The target is a DUF4998 domain-containing protein from Chitinophaga.

Target sequence: MIRKLMLSISAICSLYGCSKVDDNFKNMVVPSGVLYTAKTDQLTTWSGRERMMLTWRRGPDTKIKNAIVYWNTGKDSMTFDVPAAPSTDSVFVVIPKLPESSYSFTVITRDGNGHRSVPTSILGNTYGPVYEGSLQPRVVKSSKAIGADFCVYWYKSNDATNVNTRLNFTDLAGVLQTVDNPGDPDSILLKNVKKGTFCKFRTMFKPTVTAIDTFYSRVDSVKIP

Starting binder: GDDDGEDNEKLLKELMDLFKKLEKLAKKLKSSSGSSSKAEVEFFEVMSEIFDVYEKIDLDDFDEKDREALQKLMSAAISLLFEFPEKQ

Co-folded model of the target and the binder:
Amino acid sequence: MIRKLMLSISAICSLYGCSKVDDNFKNMVVPSGVLYTAKTDQLTTWSGRERMMLTWRRGPDTKIKNAIVYWNTGKDSMTFDVPAAPSTDSVFVVIPKLPESSYSFTVITRDGNGHRSVPTSILGNTYGPVYEGSLQPRVVKSSKAIGADFCVYWYKSNDATNVNTRLNFTDLAGVLQTVDNPGDPDSILLKNVKKGTFCKFRTMFKPTVTAIDTFYSRVDSVKIP
Amino acid sequence: GDDDGEDNEKLLKELMDLFKKLEKLAKKLKSSSGSSSKAEVEFFEVMSEIFDVYEKIDLDDFDEKDREALQKLMSAAISLLFEFPEKQ
């Protein structure tokens, strides 16, 4: 199992992990505190569904073995391994089980010999049931049967957090189909639909550009005449 | 609920399948000059599932080399996230 996983790592790294075009990522500006060796560089939050990913640049300090992250005013913490890697690589940690709220995270790197970095702090939000419960599907403006097909016309959502509307319908062969309608298009055409059934849909959202999870509206429906 | 204590083995297999799916999506996105935003939706969904599975893995059951290998795979997948904000 693990040797096969390592082979997969090698293939992915060959295709994408060696990309050095990170210099074009514009949202990485975070001031560093007072500098000692081994501080986190370019510390970034990536909001999730009751979880948070923190990333930073590995840096040149090859002696770092782990990091500890504190939150809830230091009452909670989690330790993460920091692997040996080139100084230009990014390091990540994922903190699970973070109820939907705002958090302040403090990161300290450690070398296992009693040395610690200066702390670096960052704010971030997690999302969950309150956010997701507020999400509404795209609003159907009208719909039209076109032969064996069915077109759904949407009102404009004008919501940058709306990333996709997913529709489910039964086709003429009685097979359940799934179709995606990403972004804010005016309409979608569903092919070979079964008349007298419902097309069900829901809209998918990312609360921020850097979110690592998608969130879903309630399901709505439109009848196929 | 499994009763045999092989939760990490099942999670690693599931993770392997997700990374294979991610690899296919990444190739599709890389090779397509007019890439479908459908492929981007699928990419983010697979990434979300990868994080779901990764959270369930008990890292304390792995030795240092295996934890490092898993973290490198995750880091490679995460590096792809940095490419999408710049497409705009």

All structures and binding outcomes described here were predicted by computation, and none was measured.

The first variant, Gln71Trp + Leu81Met, ranked far higher than the starting design. Both changes lay in the binder's third helix. Gln71 had hydrogen bonded to the backbone of target Asp81 and rested against Pro83 and Phe92. Tryptophan gave up Asp81 but spread across Pro83, Ala85, Val91 and Phe92, a nonpolar patch suited to a broad ring. Met81 kept the leucine's contact with target Trp46 and also reached Ile212. Burying more hydrophobic surface plausibly helped, although neither change could be credited alone. This variant became the incumbent.

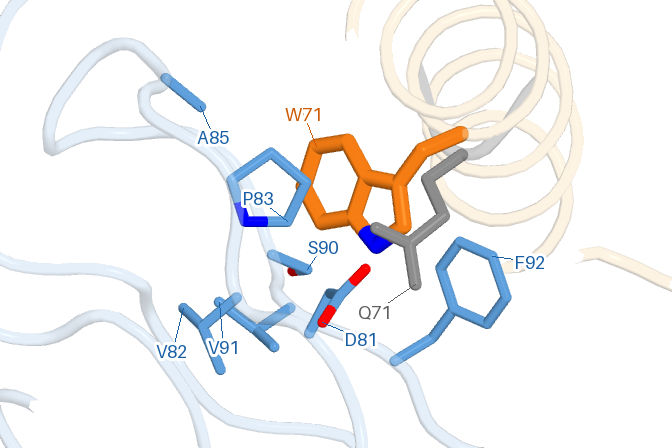
Gln71Trp is shown with the old side chain in gray, the new one in orange, and target residues including Pro83, Val91 and Phe92 in blue. Each close-up shows one of several predicted models, with close polar atoms joined by dashes; only those that persist from model to model count as bonds in the text.

Lys38Leu + Phe44Leu, in the second helix, made no appreciable difference in silico. Lys38 had only grazed target Asp180 and Pro182, whereas leucine settled against both. Leu44 kept the phenylalanine's contact with target Lys206 and added Thr214. The nonpolar stem of a lysine can rest against either an aromatic or an aliphatic side chain, which may explain the tolerance. The incumbent stayed.

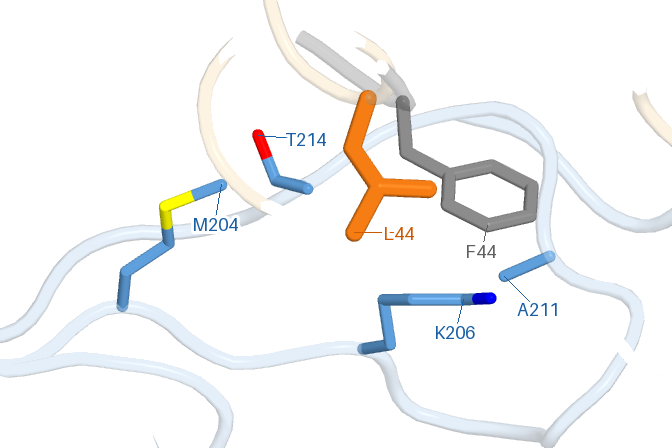
Phe44Leu is shown near target Met204, Lys206 and Thr214.

For Phe51Ser + Asp52Leu + Glu83Ser, the predicted effect was strongly negative. In the second helix, binder Phe51 had lain against target Met53, Val94 and Ile212, and serine replaced that with a hydrogen bond to target Arg51. Binder Asp52 had formed a salt bridge with the same arginine. Leucine still touched it but could offer neither a charge nor a hydrogen bond. Ser83 lost only a faint contact with target Tyr16. Leaving the arginine beside a nonpolar residue may have been costly, but the three changes were not separated, and all were discarded.

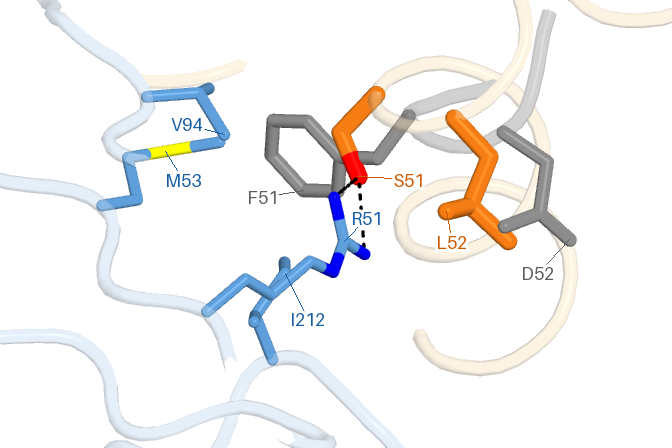
Phe51Ser and Asp52Leu are shown with target Arg51, Met53, Val94 and Ile212.

Asp52Glu + Ala76Ser underperformed the incumbent in silico and was dropped. Glutamate preserved the charge at binder position 52, yet the longer side chain made no lasting contact, and its salt bridge to target Arg51 was gone. In the third helix, Ala76 had nestled against Ile12 and Cys13 of a target helix, while the more polar serine lay against Tyr16 instead. The binder also shifted on the target, so either change could have disturbed the fit. A chemically conservative change need not preserve a contact.

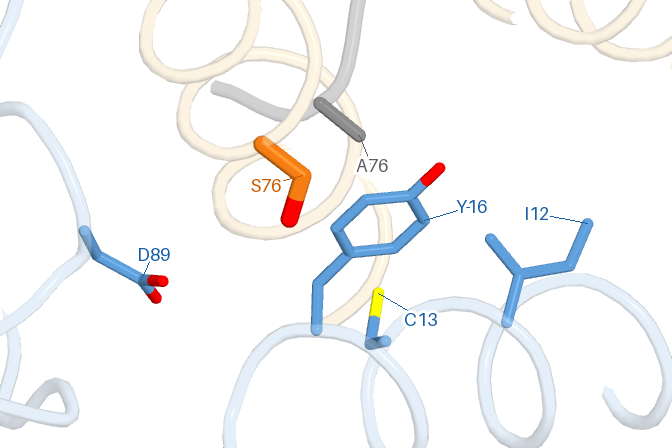
Ala76Ser is shown beside target Ile12, Cys13 and Tyr16.

With Trp71Phe + Ser79Tyr + Glu86Ile, the modelled interaction was essentially unchanged. The smaller ring of Phe71 held on to target Pro83, Val91 and Phe92 but lost Ala85. Tyr79 retained the serine's contact with target Tyr16 and extended to Asn24 and Phe25. Ile86 met target Val163, where glutamate had made no stable contact. These additions to the third helix widened the interface without a net predicted benefit, and the incumbent was retained.

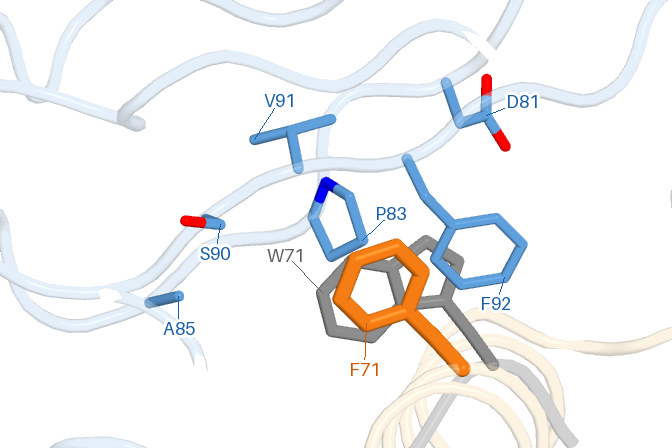
Trp71Phe is shown against target Pro83, Ala85, Val91 and Phe92.

Ser37Lys + Phe82Lys + Pro85Ala was predicted to stabilize the complex. Lys37, in the second helix, touched target Pro182 just as serine had. In the third helix, Phe82 had covered target Trp46, Thr55 and Ser90, and lysine kept only Trp46. Ala85 brushed target Trp46 and Val209, which proline had not engaged. The contacts did not readily explain the gain. One possibility is that removing a proline favored the end of the helix, since alanine restores a backbone hydrogen bond donor. All three changes were carried into the new incumbent.

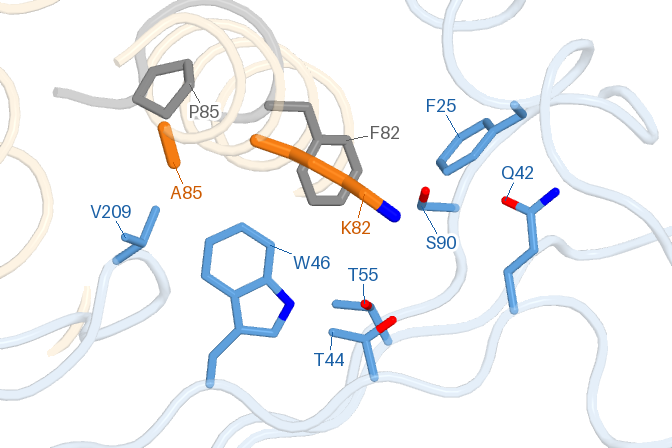
Phe82Lys and Pro85Ala are shown near target Trp46, Thr55, Ser90 and Val209.

Phe51Ser + Asp52Asn + Phe62Gly ranked level with the incumbent and was not adopted. Binder Ser51 again exchanged the hydrophobic contacts of phenylalanine for a hydrogen bond to target Arg51. This time residue 52 also hydrogen bonded to the arginine, and the neutral asparagine removed a like-charge approach to target Asp213. Gly62, in a binder loop, lost contact with target Ile2.

Phe51 was therefore dispensable in this setting. Set beside the leucine and glutamate variants, the result suggested that position 52 needs a short polar side chain able to engage the arginine, with or without a charge. The accompanying changes differed each time, so this remained an inference.

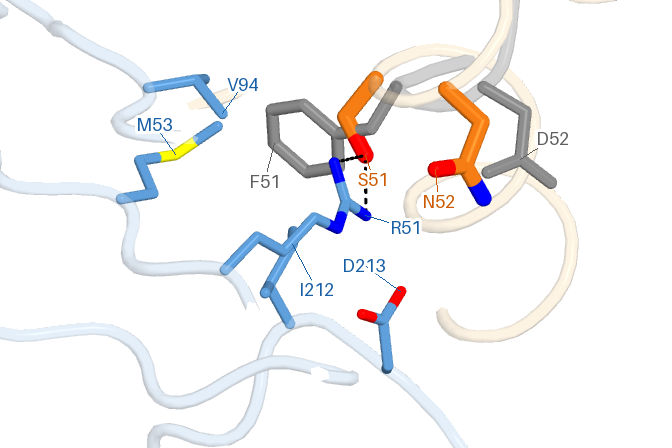
Phe51Ser and Asp52Asn are shown with target Arg51, Met53, Ile212 and Asp213.

The predicted effect of Lys28Glu + Gly34Lys was neutral. Binder position 28 lay in the first helix and position 34 in the following loop, and neither engaged the target before or after. Altering charges away from the interface apparently mattered little, and the incumbent stood.

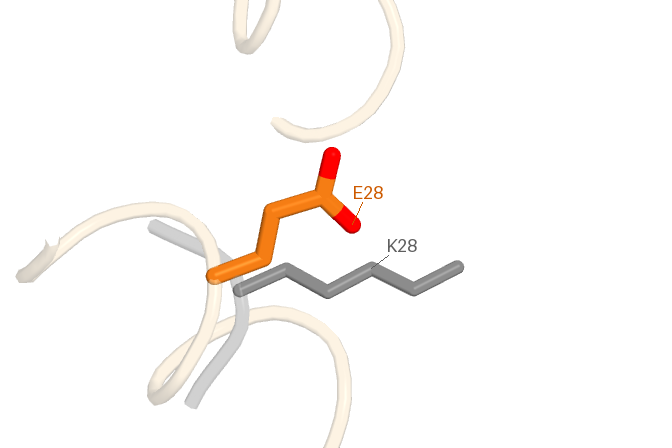
Lys28Glu is shown with no target residue close enough to be drawn.

Leu80Gln + Glu83Phe neither outperformed nor underperformed in silico. In the third helix, Leu80 had touched target Leu15, and glutamine leaned on the neighboring Tyr16 instead. Position 83 made no persistent contact as either glutamate or phenylalanine, so the new ring found no target surface to bury. Position 80 seemed able to accept a polar residue, but neither change was kept.

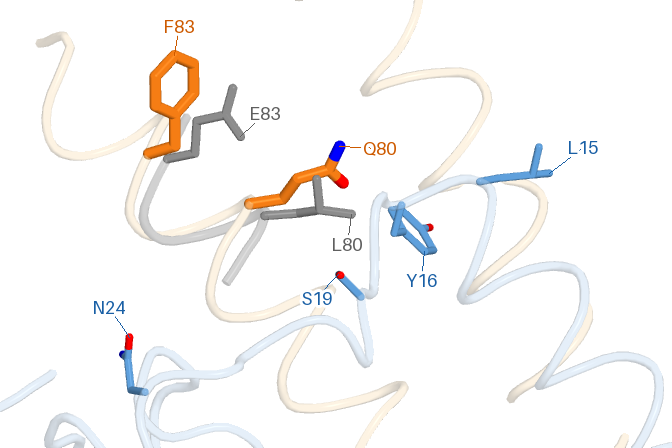
Leu80Gln and Glu83Phe are shown near target Leu15 and Tyr16.

The modelled interaction got stronger with Ser75Asn + Phe84Tyr, both in the third helix. Ser75 had hydrogen bonded to the backbone of target Ser90. Asparagine preserved that bond and also fitted against Asp89 and Ser90, a polar spot that suits an amide. Residue 84 stayed clear of the target with either ring. Elsewhere, binder Val41 gained contact with target Pro182 and Met204, and binder Glu42 no longer sat close to the like charge of target Asp180. Asn75 was the more direct explanation, though it was not tested alone. The pair entered the incumbent.

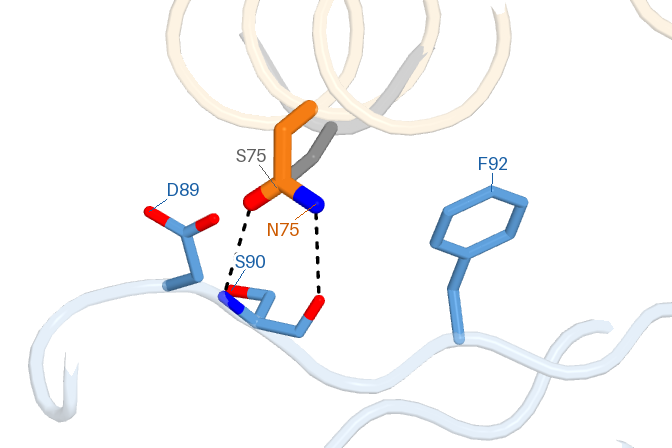
Ser75Asn is shown with target Asp89, Ser90 and Phe92.

Asp2Glu + Trp71Tyr + Lys72Ser left the ranking about where it was. By now, binder Trp71 spanned target Pro83, Ala85 and the stretch from Asp89 to Phe92, and it hydrogen bonded to Asp89. Tyrosine covered only Pro83 and Phe92, with a hydrogen bond to the backbone of the latter. Ser72 lightly touched target Cys13, where lysine had been unengaged, and binder residue 2 remained free. A smaller ring again appeared sufficient, and the incumbent was unchanged.

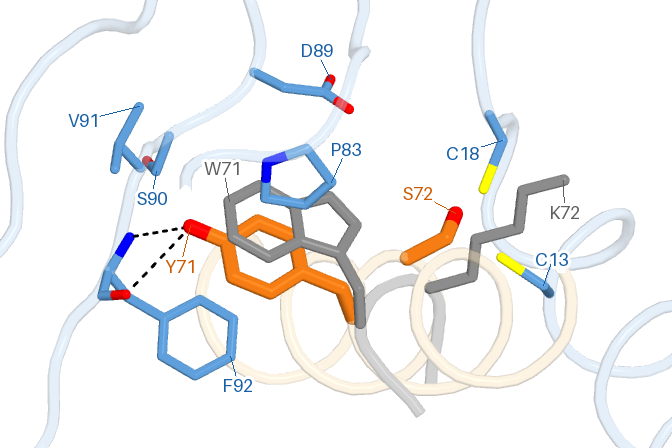
Trp71Tyr and Lys72Ser are shown near target Cys13, Pro83, Asp89 and Phe92.

Val41Ile + Ala69Ile was predicted neither to stabilize nor to destabilize the complex. In the second helix, Ile41 met the same target residues as valine, namely Asn164, Pro182 and Met204. In the third, Ile69 kept the alanine's contact with target Met6 and traded Ile2 for Leu7. Both sites seemed to have room for a larger hydrophobic side chain without rewarding it, so the incumbent remained.

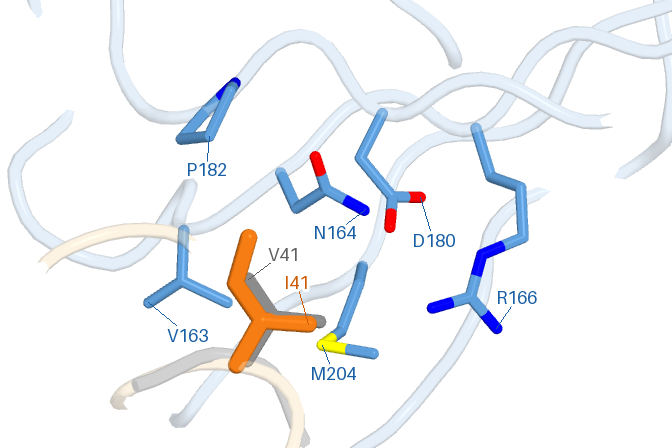
Val41Ile is shown among target Asn164, Pro182 and Met204.

No clear predicted effect followed from Asp2Gln + Leu12Tyr + Trp71Thr, and it was set aside. Binder residue 2 still made no contact. In the first helix, Tyr12 kept the leucine's contact with target Ile2 but lost Met1. Thr71 only skimmed target Pro83 and Phe92, abandoning most of the surface that tryptophan had covered, while binder Asn75 moved from Asp89 and Ser90 toward Phe92. Even an aromatic ring was evidently optional at position 71 here, which cautioned against assigning the first variant's gain to tryptophan alone.

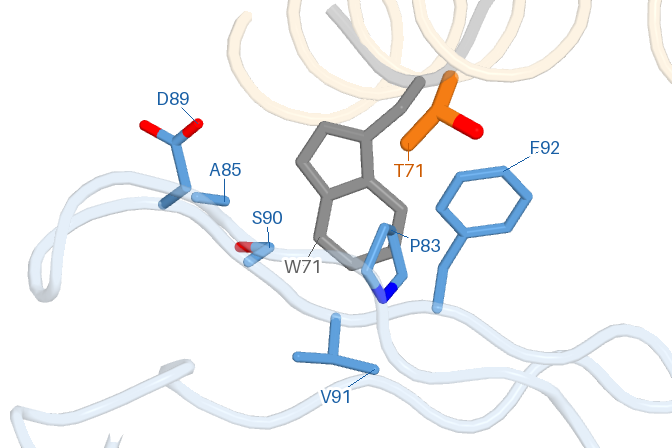
Trp71Thr is shown facing target Pro83, Asp89, Val91 and Phe92.

Tyr54Ser + Ala69Glu performed on a par with the incumbent in silico. Tyr54, in the second helix, had rested on the target strand residues Phe92 and Val94, and serine reached neither. Glu69 stayed against target Met6 but lost the alanine's contact with Ile2. The contacts alone did not explain why these losses were tolerated. The changes were not carried forward.

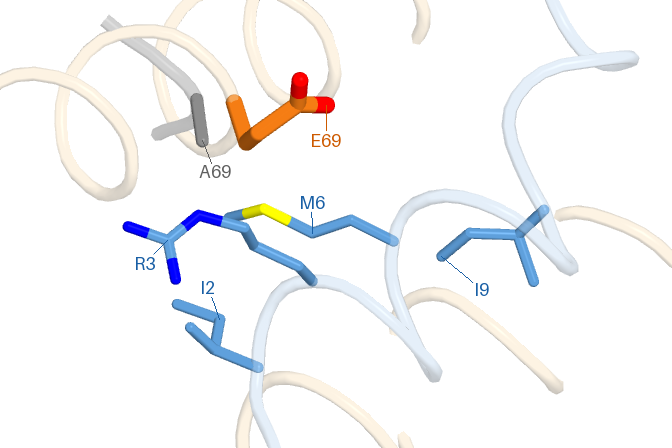
Ala69Glu is shown beside target Ile2, Arg3 and Met6.

Gly1Ala + Val41Glu made the modelled interaction weaker. Binder residue 1 was out of contact in both forms, which pointed to position 41. Valine had sat against target Asn164, Pro182 and Met204. Glutamate kept Asn164 and gained Val163, but it left the proline and methionine and brought its negative charge close to target Asp180. Binder Trp71 also lost its hydrogen bond to target Asp89. Since isoleucine had been tolerated, lost hydrophobic contact and charge repulsion were likelier causes than size. The incumbent held.

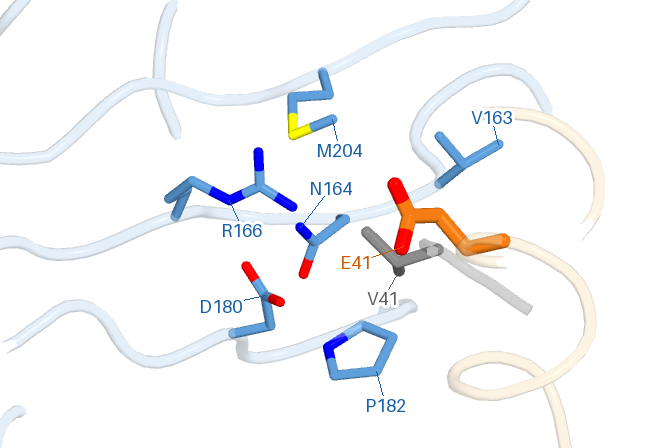
Val41Glu is shown with target Asn164, Asp180, Pro182 and Met204.

Leu12Phe + Lys13Gln, in the first helix, ranked much the same as the incumbent and was not kept. Leu12 had contacted target Met1 and Ile2, whereas phenylalanine only glanced off Ile2. Residue 13 swapped a marginal contact with target Met1 for one with Leu5. As with tyrosine at position 12, loosening contact with the very tip of the target chain seemed to cost little.

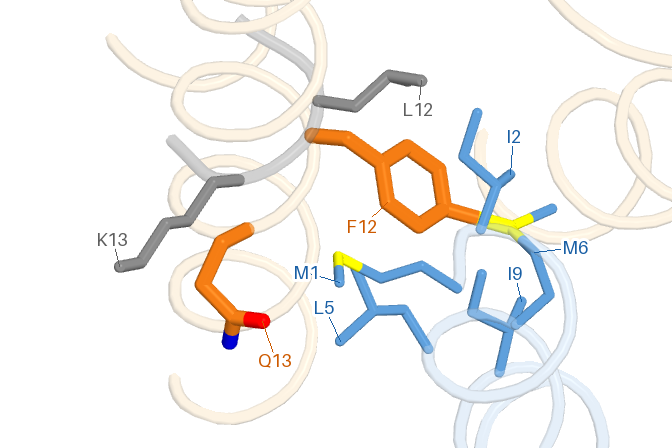
Leu12Phe and Lys13Gln are shown near target Met1, Ile2 and Leu5.

The best design overall was thus the incumbent carrying Ser37Lys + Gln71Trp + Ser75Asn + Leu81Met + Phe82Lys + Phe84Tyr + Pro85Ala. It ranked far higher than the start, and its interface was predicted with confidence.

Final binder: GDDDGEDNEKLLKELMDLFKKLEKLAKKLKSSSGSSKKAEVEFFEVMSEIFDVYEKIDLDDFDEKDREALWKLMNAAISLMKEYAEKQ

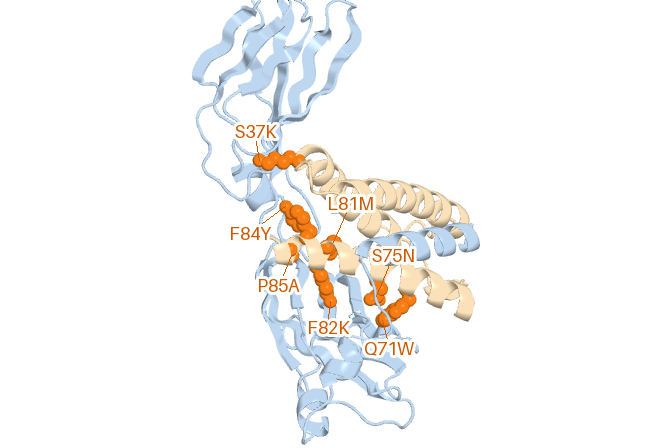
The final complex is shown with the target in pale blue, the binder in pale orange, and the side chains that differ from the start as orange spheres.

On the binder's second helix, the predictions favored valine or isoleucine at position 41, against target Pro182 and Met204, and aspartate or asparagine at position 52, engaging target Arg51. Binder Glu45, paired with target Arg166, and Ser48, hydrogen bonded to target Asp213, also featured in the final interface but were never varied. The same was true of binder Met16, Phe19 and Leu73, which lay along target Leu5, Ile9 and Ile12.

On the third helix, the favored combination placed a flexible hydrophobic methionine at 81 against target Trp46 and Ile212, an asparagine at 75 beside target Ser90, and a tryptophan at 71 over target Pro83 and Phe92. Lysine at 82 and alanine at 85 completed this helix's contacts with target Trp46. Each arrived with other changes, and position 71 later accepted smaller residues.

The predictions argued against an acidic residue at binder position 41, near target Asp180. Less firmly, they disfavored leucine or glutamate at 52 and serine in place of Ala76. Extra hydrophobic bulk at positions 12, 69, 79, 83 and 86 brought no predicted advantage in the combinations tried.